The starting design is a nanobody against a YlxR family protein from the Terrabacteria group. Every structure and effect on binding described here is a computer model's estimate, presumably sensible but never measured.

Target: MSAGRKTHGRTCIACRQVADKPELVRVVRAVDGFIHIDPSGKVNGRGAYVHPRQQCFDAAIRRRRFDHALKVRLQEDDTDKLLKDFERLKNVIEFDAHKEGDSS

Starting nanobody: EVQLVESGGGLVQPGGSLRLSCAASGYTLSIVLTGWYRQAPGKGREFVAAIILPRRTKYADSVKGRFTISRDNSKNTVYLQMNSLRAEDTAVYYCAAKLLSPDEKLYWGQGTQVTVSS

Predicted structure:
């Protein structure tokens, strides 16, 4: 069950399930103190991983899982920004690439 | 701002293979989508493939099973492996990227020519 854990996956802070790192999105507390979604995974700072779906983001905010994982008390502005960033990510996930450049 | 540079195009015989590269520079940390579009002479630009974070891939029906999109995050580079090429794949191939930002604009590269001909 826990075999290979040290080399293979990250835990979603909301649902606590282990997933391959590419299945999760990173949220970072950057060195400048701002808390945001980190699509690259390369922003310096303390990170937490969560499934890019509404249920997990909502639960992580509601249960203060970001506060624990990032070792900071999130303010209302921080959670508002995260929810806005997540909405933008959902729009990209739902991006209809066929409409861009499709001219029959 | 993001700059995209495509490479790897060329002349290949039907049934052959090519690997296209799209190297990104500039504000690359916010890229959430990188994809490939193509445009044949006299036709519109059509979608080929995209990789969307965290690791979703999408393909046009005409290339499924023959083309594979992949990403090397350490090099800020996305690849399109094109196998079993056909004359109908002849086109200029463009890389496109979208950032996680209020600006929902696609950024485009300059294109690389792929020609499949005997």
């Amino acid at each position: 069950m826990s075999a290979g854990r040290k080399t293979h996956g990250r835990t979603c802070i909301a649902c606590r399930q282990v997933a391959d790192k590419p299945e999760l999105v990173r949220v970072v507390r950057a060195v400048d103190g701002f808390i945001h979604i980190d699509p690259s995974g390369k922003v310096n700072g303390r990170g937490a991983y969560v499934h890019p779906r509404q249920q997990c983001f909502d639960a992580a905010i509601r249960r203060r899982r970001f506060d624990h994982a990032l070792k900071v008390r999130l303010q209302e502005d921080d959670t508002d920004k995260l929810l806005k960033d997540f909405e933008r990510l959902k729009n990209v996930i739902e991006f209809d690439a066929h409409k861009e450049g499709d001219s029959s | 701002e993001v700059q995209l540079v495509e490479s790897g195009g060329g002349l290949v015989q039907p049934g052959g293979s090519l690997r296209l590269s799209c190297a990104a520079s500039g504000y690359t940390l916010s890229i959430v989508l990188t994809g490939w579009y193509r445009q044949a002479p006299g036709k519109g630009r059509e979608f080929v493939a995209a990789i969307i974070l965290p690791r979703r891939t999408k393909y046009a029906d005409s290339v499924k099973g023959r083309f594979t999109i992949s990403r090397d995050n350490s090099k800020n580079t996305v690849y399109l492996q094109m196998n079993s090429l056909r004359a109908e794949d002849t086109a200029v191939y463009y890389c496109a990227a979208k950032l996680l930002s209020p600006d929902e604009k696609l950024y485009w590269g300059q294109g690389t020519q792929v020609t499949v001909s005997s």

Numbering runs sequentially along each chain and follows no antibody scheme. The binder's Val32 and Leu33 (CDR1), Ile52 (CDR2) and Leu100 (CDR3) cover a hydrophobic patch formed by the target's Ile37, Pro39 and Phe95 and its helical Leu89, Val92 and Ile93. Around the edges, CDR1 hydrogen-bonds to target Ser40, CDR2 meets the loop holding target Pro22, CDR3 touches target Arg88, and the framework lies against target Ala97.

## Round 1: CDR1 and CDR3

L33A with K98R is predicted to impair binding. Binder Leu33 rests on target Val92 and Phe95, which binder Lys98 only grazes. Alanine would leave that hydrophobic surface less covered, but the variant cannot be placed reliably, and either substitution could be responsible. The starting design stays.

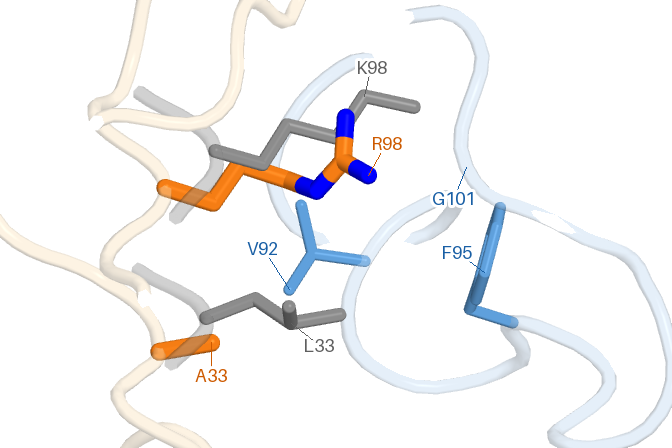
K98R and L33A near target Val92 and Phe95, with old side chains gray, new ones orange and target residues blue, as in all close-ups. The close-ups each come from a single predicted structure, whose polar contacts are dashed; the description keeps to bonds found in a majority of the models.

## Round 2: CDR3

With L100W, computed binding goes down. Tryptophan keeps the leucine's contacts with target Ile37, Pro39, Arg88 and Leu89 and adds Asp85. Despite some gains elsewhere, binder Leu29 loses its backbone hydrogen bond to target Ser40, and binder Leu33 leaves target Val92. The bulky ring may push its neighbours out of position, and leucine is retained.

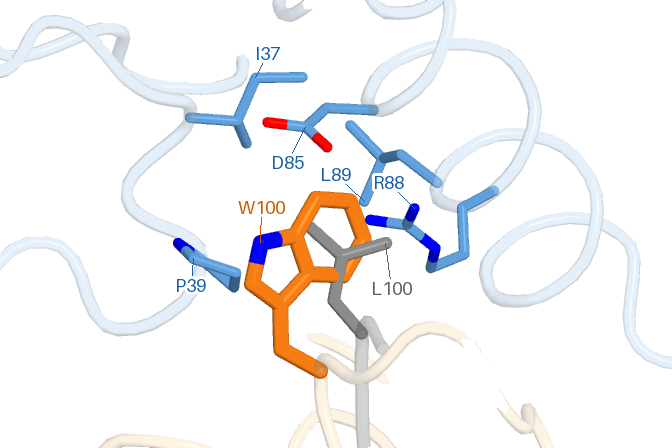
L100W with target Ile37, Pro39, Asp85, Arg88 and Leu89.

## Round 3: CDR1 and CDR2

Combining I31K and R55F sends computed binding sharply down. Binder Ile31 brushes target Pro39, and binder Arg55 lies against target Pro22. The pair adds a charge near one proline and removes a charge near the other, but without a dependable model of the complex the cause stays open. Neither is kept.

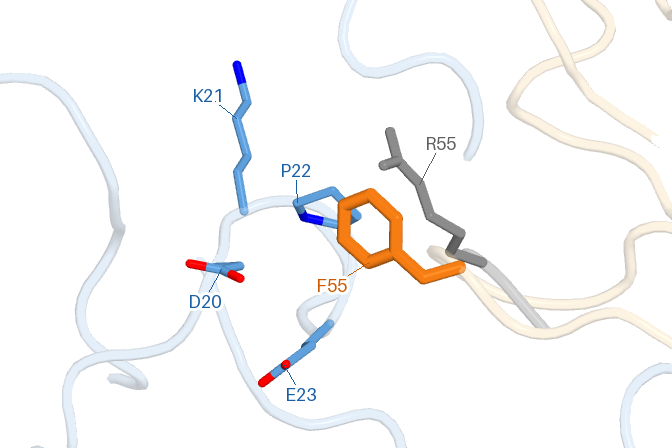
R55F near target Pro22 and Glu23, with the variant laid onto the earlier design's pose.

## Round 4: the tip of CDR2

L53G and P54K together are predicted to impair binding severely. Binder Leu53 contacts target Pro39, while binder Pro54 sits against target Pro22, Glu23, Leu24 and Pro52. Removing a hydrophobic side chain and a rigid proline at once could loosen the loop, though the variant's position is too uncertain to tell. The pair is dropped.

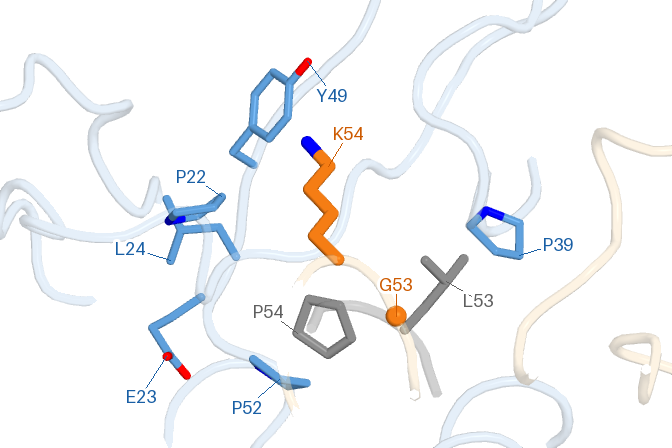
P54K and L53G near target Pro22, Glu23, Pro39 and Pro52.

## Round 5: CDR1 and CDR3

T28I with K105R leaves computed binding about the same. Neither binder position touches the target consistently, before or after, which probably explains the indifference. The starting design remains the best so far.

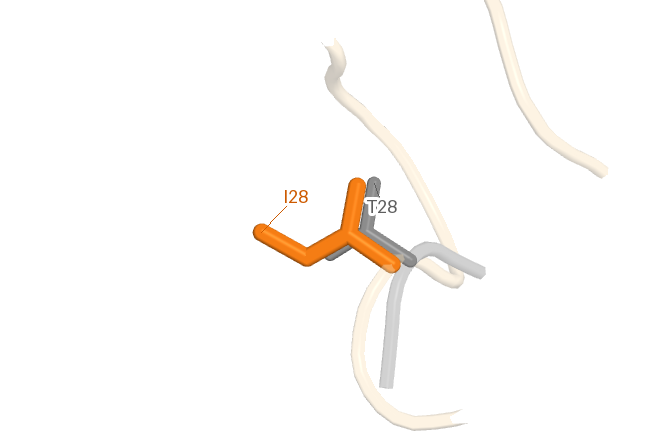
T28I, with no target residue close enough to draw.

## Round 6: CDR1 and CDR3

Computed binding goes far down with V32W and P102E. Binder Val32 fits among target Pro39, Leu89 and Val92, and binder Pro102 leans on target Arg88. Tryptophan may be too large for its spot, and losing proline may relax CDR3. No convincing complex emerges to distinguish these ideas, and both substitutions are discarded.

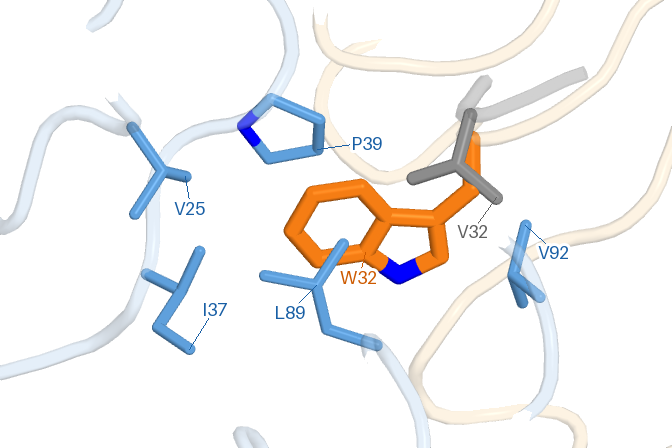
V32W among target Ile37, Pro39, Leu89 and Val92.

## Round 7: the tip of CDR2

P54K alone is predicted to improve binding. Of the proline's contacts, lysine keeps only target Pro22, but it adds a hydrogen bond to the backbone of target Ser40. Its long, flexible side chain plausibly gains from reaching a polar partner that proline cannot. This also points to L53G, alone or in combination, as the trouble in round 4. P54K is carried forward.

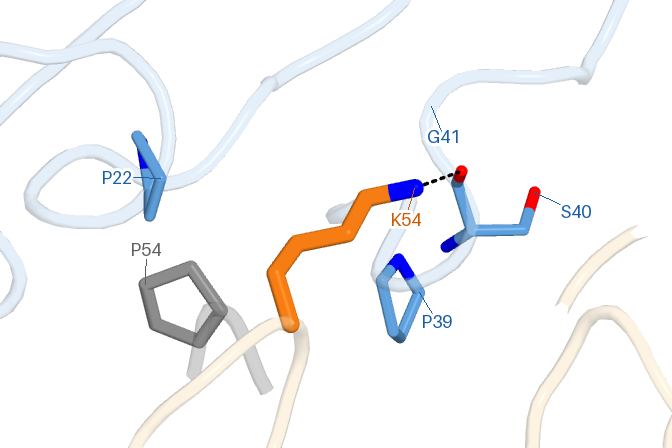
P54K near target Pro22 and Ser40, with the old binder laid onto the new pose.

## Round 8: CDR1 and CDR2

Adding S30N and R55S makes computed binding go up. Binder position 30 only skims target Pro39 either way, and Ser55 has less contact with target Pro22 than the arginine does. The contacts do not explain the gain, and neither substitution can be credited alone. Both join the best design so far.

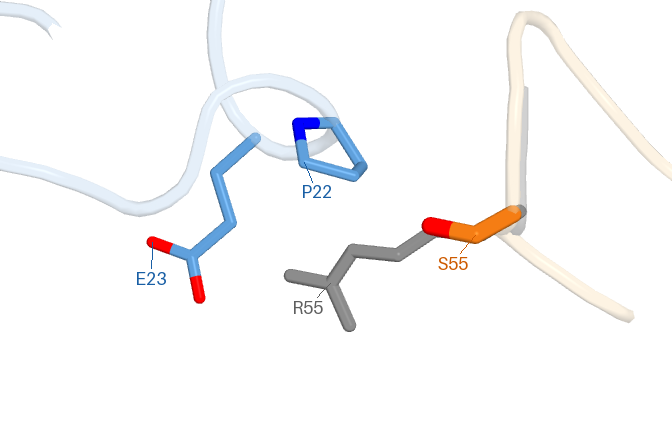
R55S beside target Pro22 and Glu23.

## Round 9: CDR1

The pair V32I and T34L is predicted to improve binding. Binder Ile32 meets the same target residues as valine, Pro39, Leu89 and Val92, and its extra carbon may fill the space more snugly. Binder position 34 has no lasting target contact, so any effect there is probably indirect. Their shares are unknown, and both are kept.

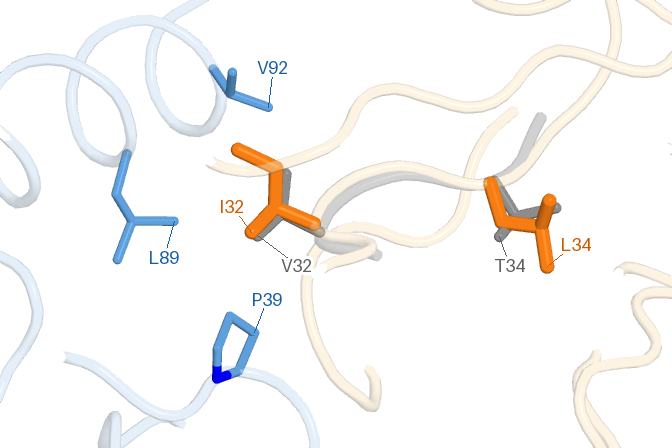
V32I and T34L with target Pro39, Leu89 and Val92.

## Round 10: CDR1 and CDR3

I32W with E104D brings computed binding steeply down, and the pair is rejected. Tryptophan may crowd the site that binder Ile32 fills between target Pro39, Leu89 and Val92, echoing round 6. However, binder Glu104 forms a salt bridge with target Arg88 that the shorter aspartate might miss. The variant has no trustworthy placement, so both explanations remain possible.

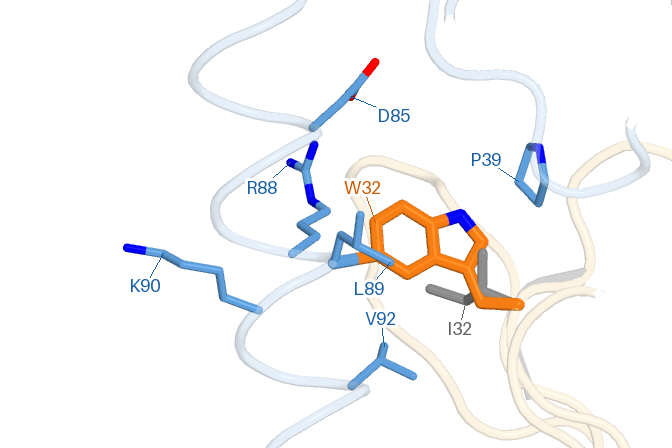
I32W near target Pro39, Arg88, Leu89 and Val92.

## Round 11: CDR2 and CDR3

L53I and E104P are predicted to impair binding greatly. Binder residue 53 keeps target Leu89 but trades Pro39 for Ile93. Binder Pro104 still touches target Arg88 but has no charge for the salt bridge, and CDR1's backbone bond to target Ser40 also disappears. New backbone hydrogen bonds from CDR3 to target Arg88 apparently do not compensate. Neither substitution is adopted.

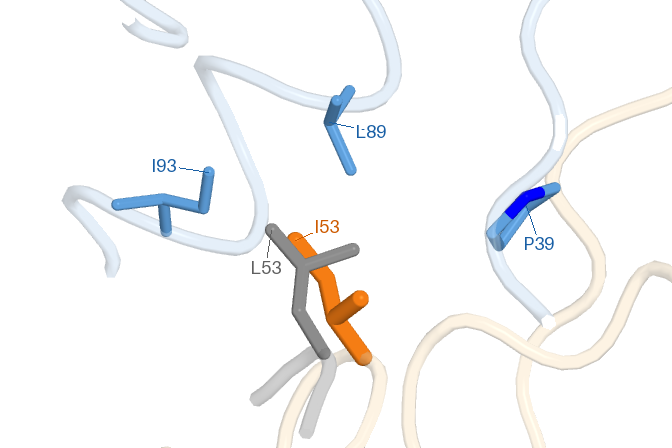
L53I with target Pro39, Leu89 and Ile93.

## Round 12: CDR2

Computed binding hardly moves with S55D and R56I. Binder Asp55 sits closer against target Pro22, while Ile56 keeps the arginine's contact with target Ile93 but loses its hydrogen bond to the backbone of target Glu23. These effects may be minor or may cancel, and the best design so far is unchanged.

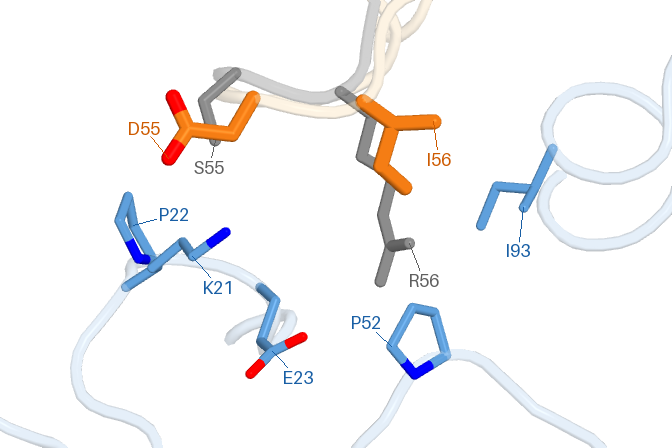
R56I and S55D near target Pro22, Glu23 and Ile93.

## Round 13: CDR1

L29A is predicted to make little difference to binding. Alanine gives up the leucine's packing against target Ser40 but preserves the hydrogen bond between the two backbones. That suggests the binder's side chain contributes little here. Leucine stays.

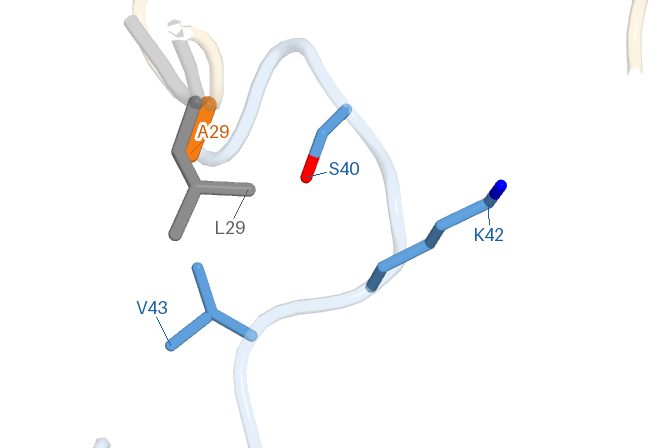
L29A near target Ser40, Lys42 and Val43.

## Round 14: CDR1

With L29H, computed binding holds roughly steady. Histidine keeps the backbone bond and packing with target Ser40, adds another hydrogen bond to it, and reaches target Val43. At this edge, the new bond may merely replace one with water. The substitution is not taken up.

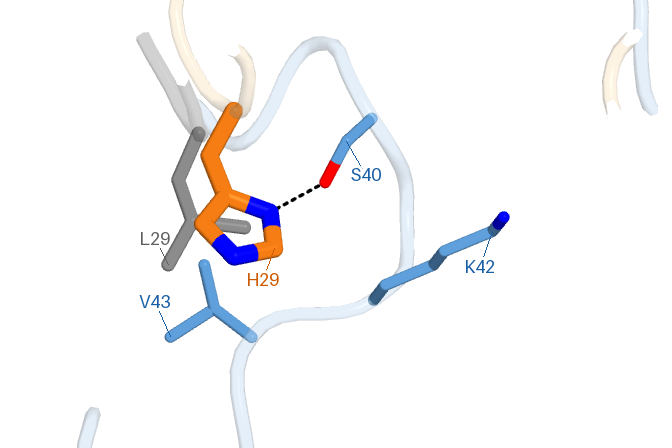
L29H near target Ser40, Lys42 and Val43.

## Round 15: CDR3

L100P with P102R is predicted to impair binding heavily. Binder Leu100 spans target Ile37, Pro39, Asp85 and Leu89, which proline would struggle to do. Arginine at binder position 102 would also put a positive charge beside target Arg88, where the original proline rests. The model cannot settle on a complex, leaving the cause unresolved, and both are dropped.

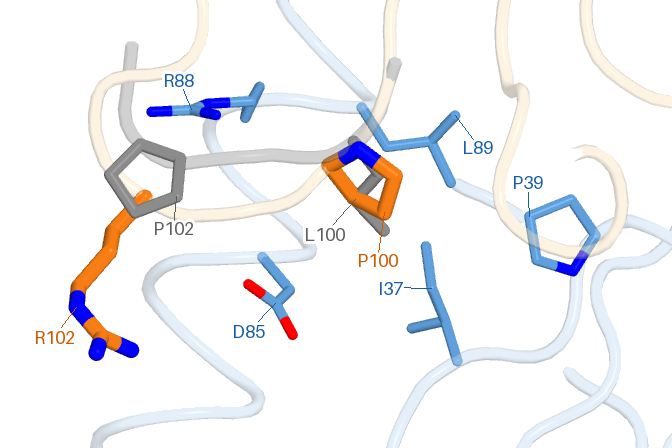
L100P and P102R near target Ile37, Pro39, Arg88 and Leu89.

## Round 16: CDR1 and CDR2

Computed binding goes a long way down with L33V and Y59Q. Binder Val33 touches target Phe95 instead of Val92, and Gln59 loses the tyrosine's faint contact with target Ala97. Binder Ile52 also leaves target Val92, and binder Leu53 leaves target Pro39 and Leu89. The shorter valine may unsettle this hydrophobic cluster, although Y59Q could contribute. Neither is kept.

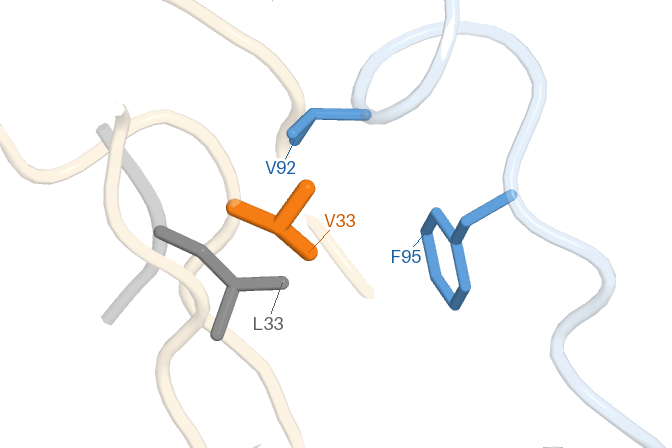
L33V with target Val92 and Phe95.

## Round 17: CDR2

R56Y leaves computed binding essentially level. Tyrosine loses the arginine's hydrogen bond to the backbone of target Glu23 but lies against target Glu23, Pro52 and Ile93. The backbones of binder Lys54 and Ser55 now bond to that glutamate, so the loop seems to exchange one workable arrangement for another. Arginine stays.

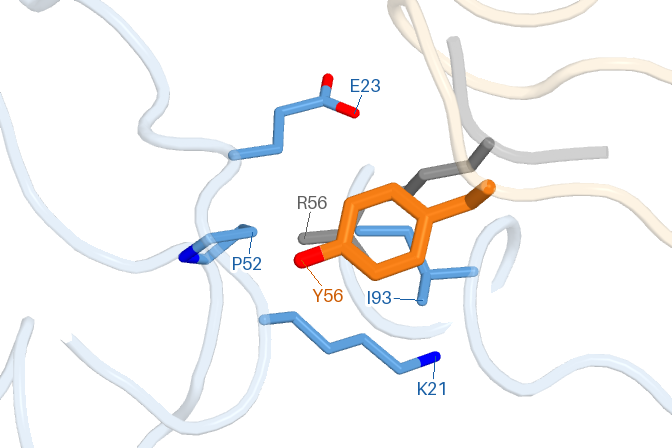
R56Y near target Glu23, Pro52 and Ile93.

## Round 18: CDR3

L100F is predicted to impair binding by a wide margin. Phenylalanine keeps target Ile37, Pro39, Asp85 and Leu89 and adds Arg88, yet binder Leu33 loses target Val92, just as with tryptophan in round 2. An aromatic ring here probably disturbs the neighbouring fit, even though it touches more residues. Leucine is retained.

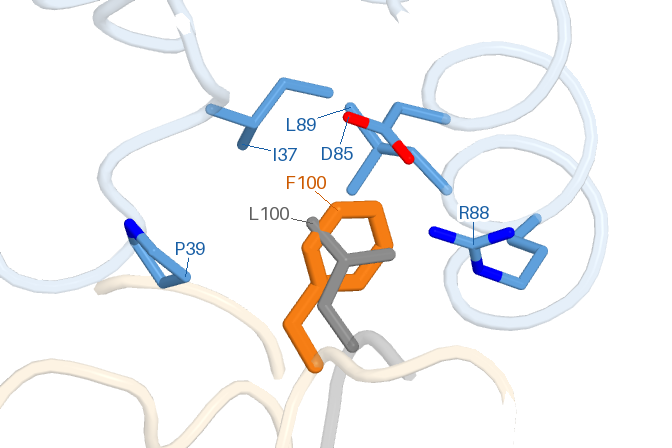
L100F with target Ile37, Pro39, Asp85, Arg88 and Leu89.

## The final design

The best design overall comes from round 9 and carries S30N, V32I, T34L, P54K and R55S. Its computed binding is far above that of the starting design, and its interface is modelled with confidence.

Final nanobody: EVQLVESGGGLVQPGGSLRLSCAASGYTLNIILLGWYRQAPGKGREFVAAIILKSRTKYADSVKGRFTISRDNSKNTVYLQMNSLRAEDTAVYYCAAKLLSPDEKLYWGQGTQVTVSS

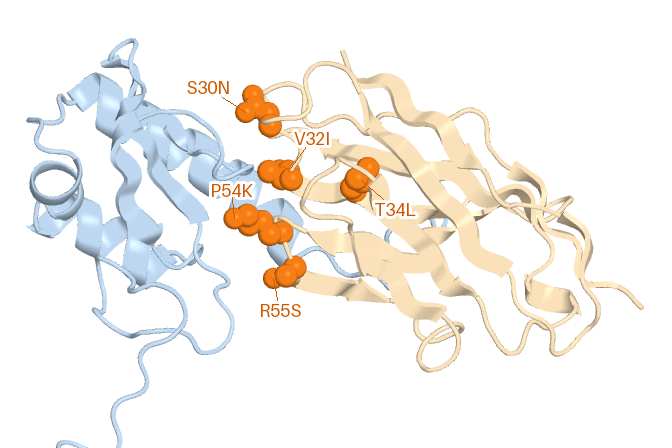
The whole final complex, with the target pale blue, the binder pale orange and side chains that differ from the start as orange spheres.

The predictions favor medium-sized aliphatic side chains over the target's Ile37, Pro39, Leu89, Val92 and Ile93, supplied by the binder's Ile32, Leu33, Ile52, Leu53 and Leu100. The clearest warning is against aromatic rings at binder position 100. Tryptophan at 32, smaller residues at 33, and glycine or isoleucine at 53 also look unfavorable, though each is tested only alongside another substitution.

Around this core, the predictions favor lysine over proline at binder position 54. They also support keeping binder Pro102 and an acidic Glu104 against target Arg88, again on evidence from paired substitutions. Binder position 29 holds its backbone bond to target Ser40 with leucine, alanine or histidine, and position 56 reaches target Ile93 with arginine, isoleucine or tyrosine. Extra contacts at these edges bring no clear predicted gain, so what the models favor most is a closely fitted hydrophobic core, without excess bulk.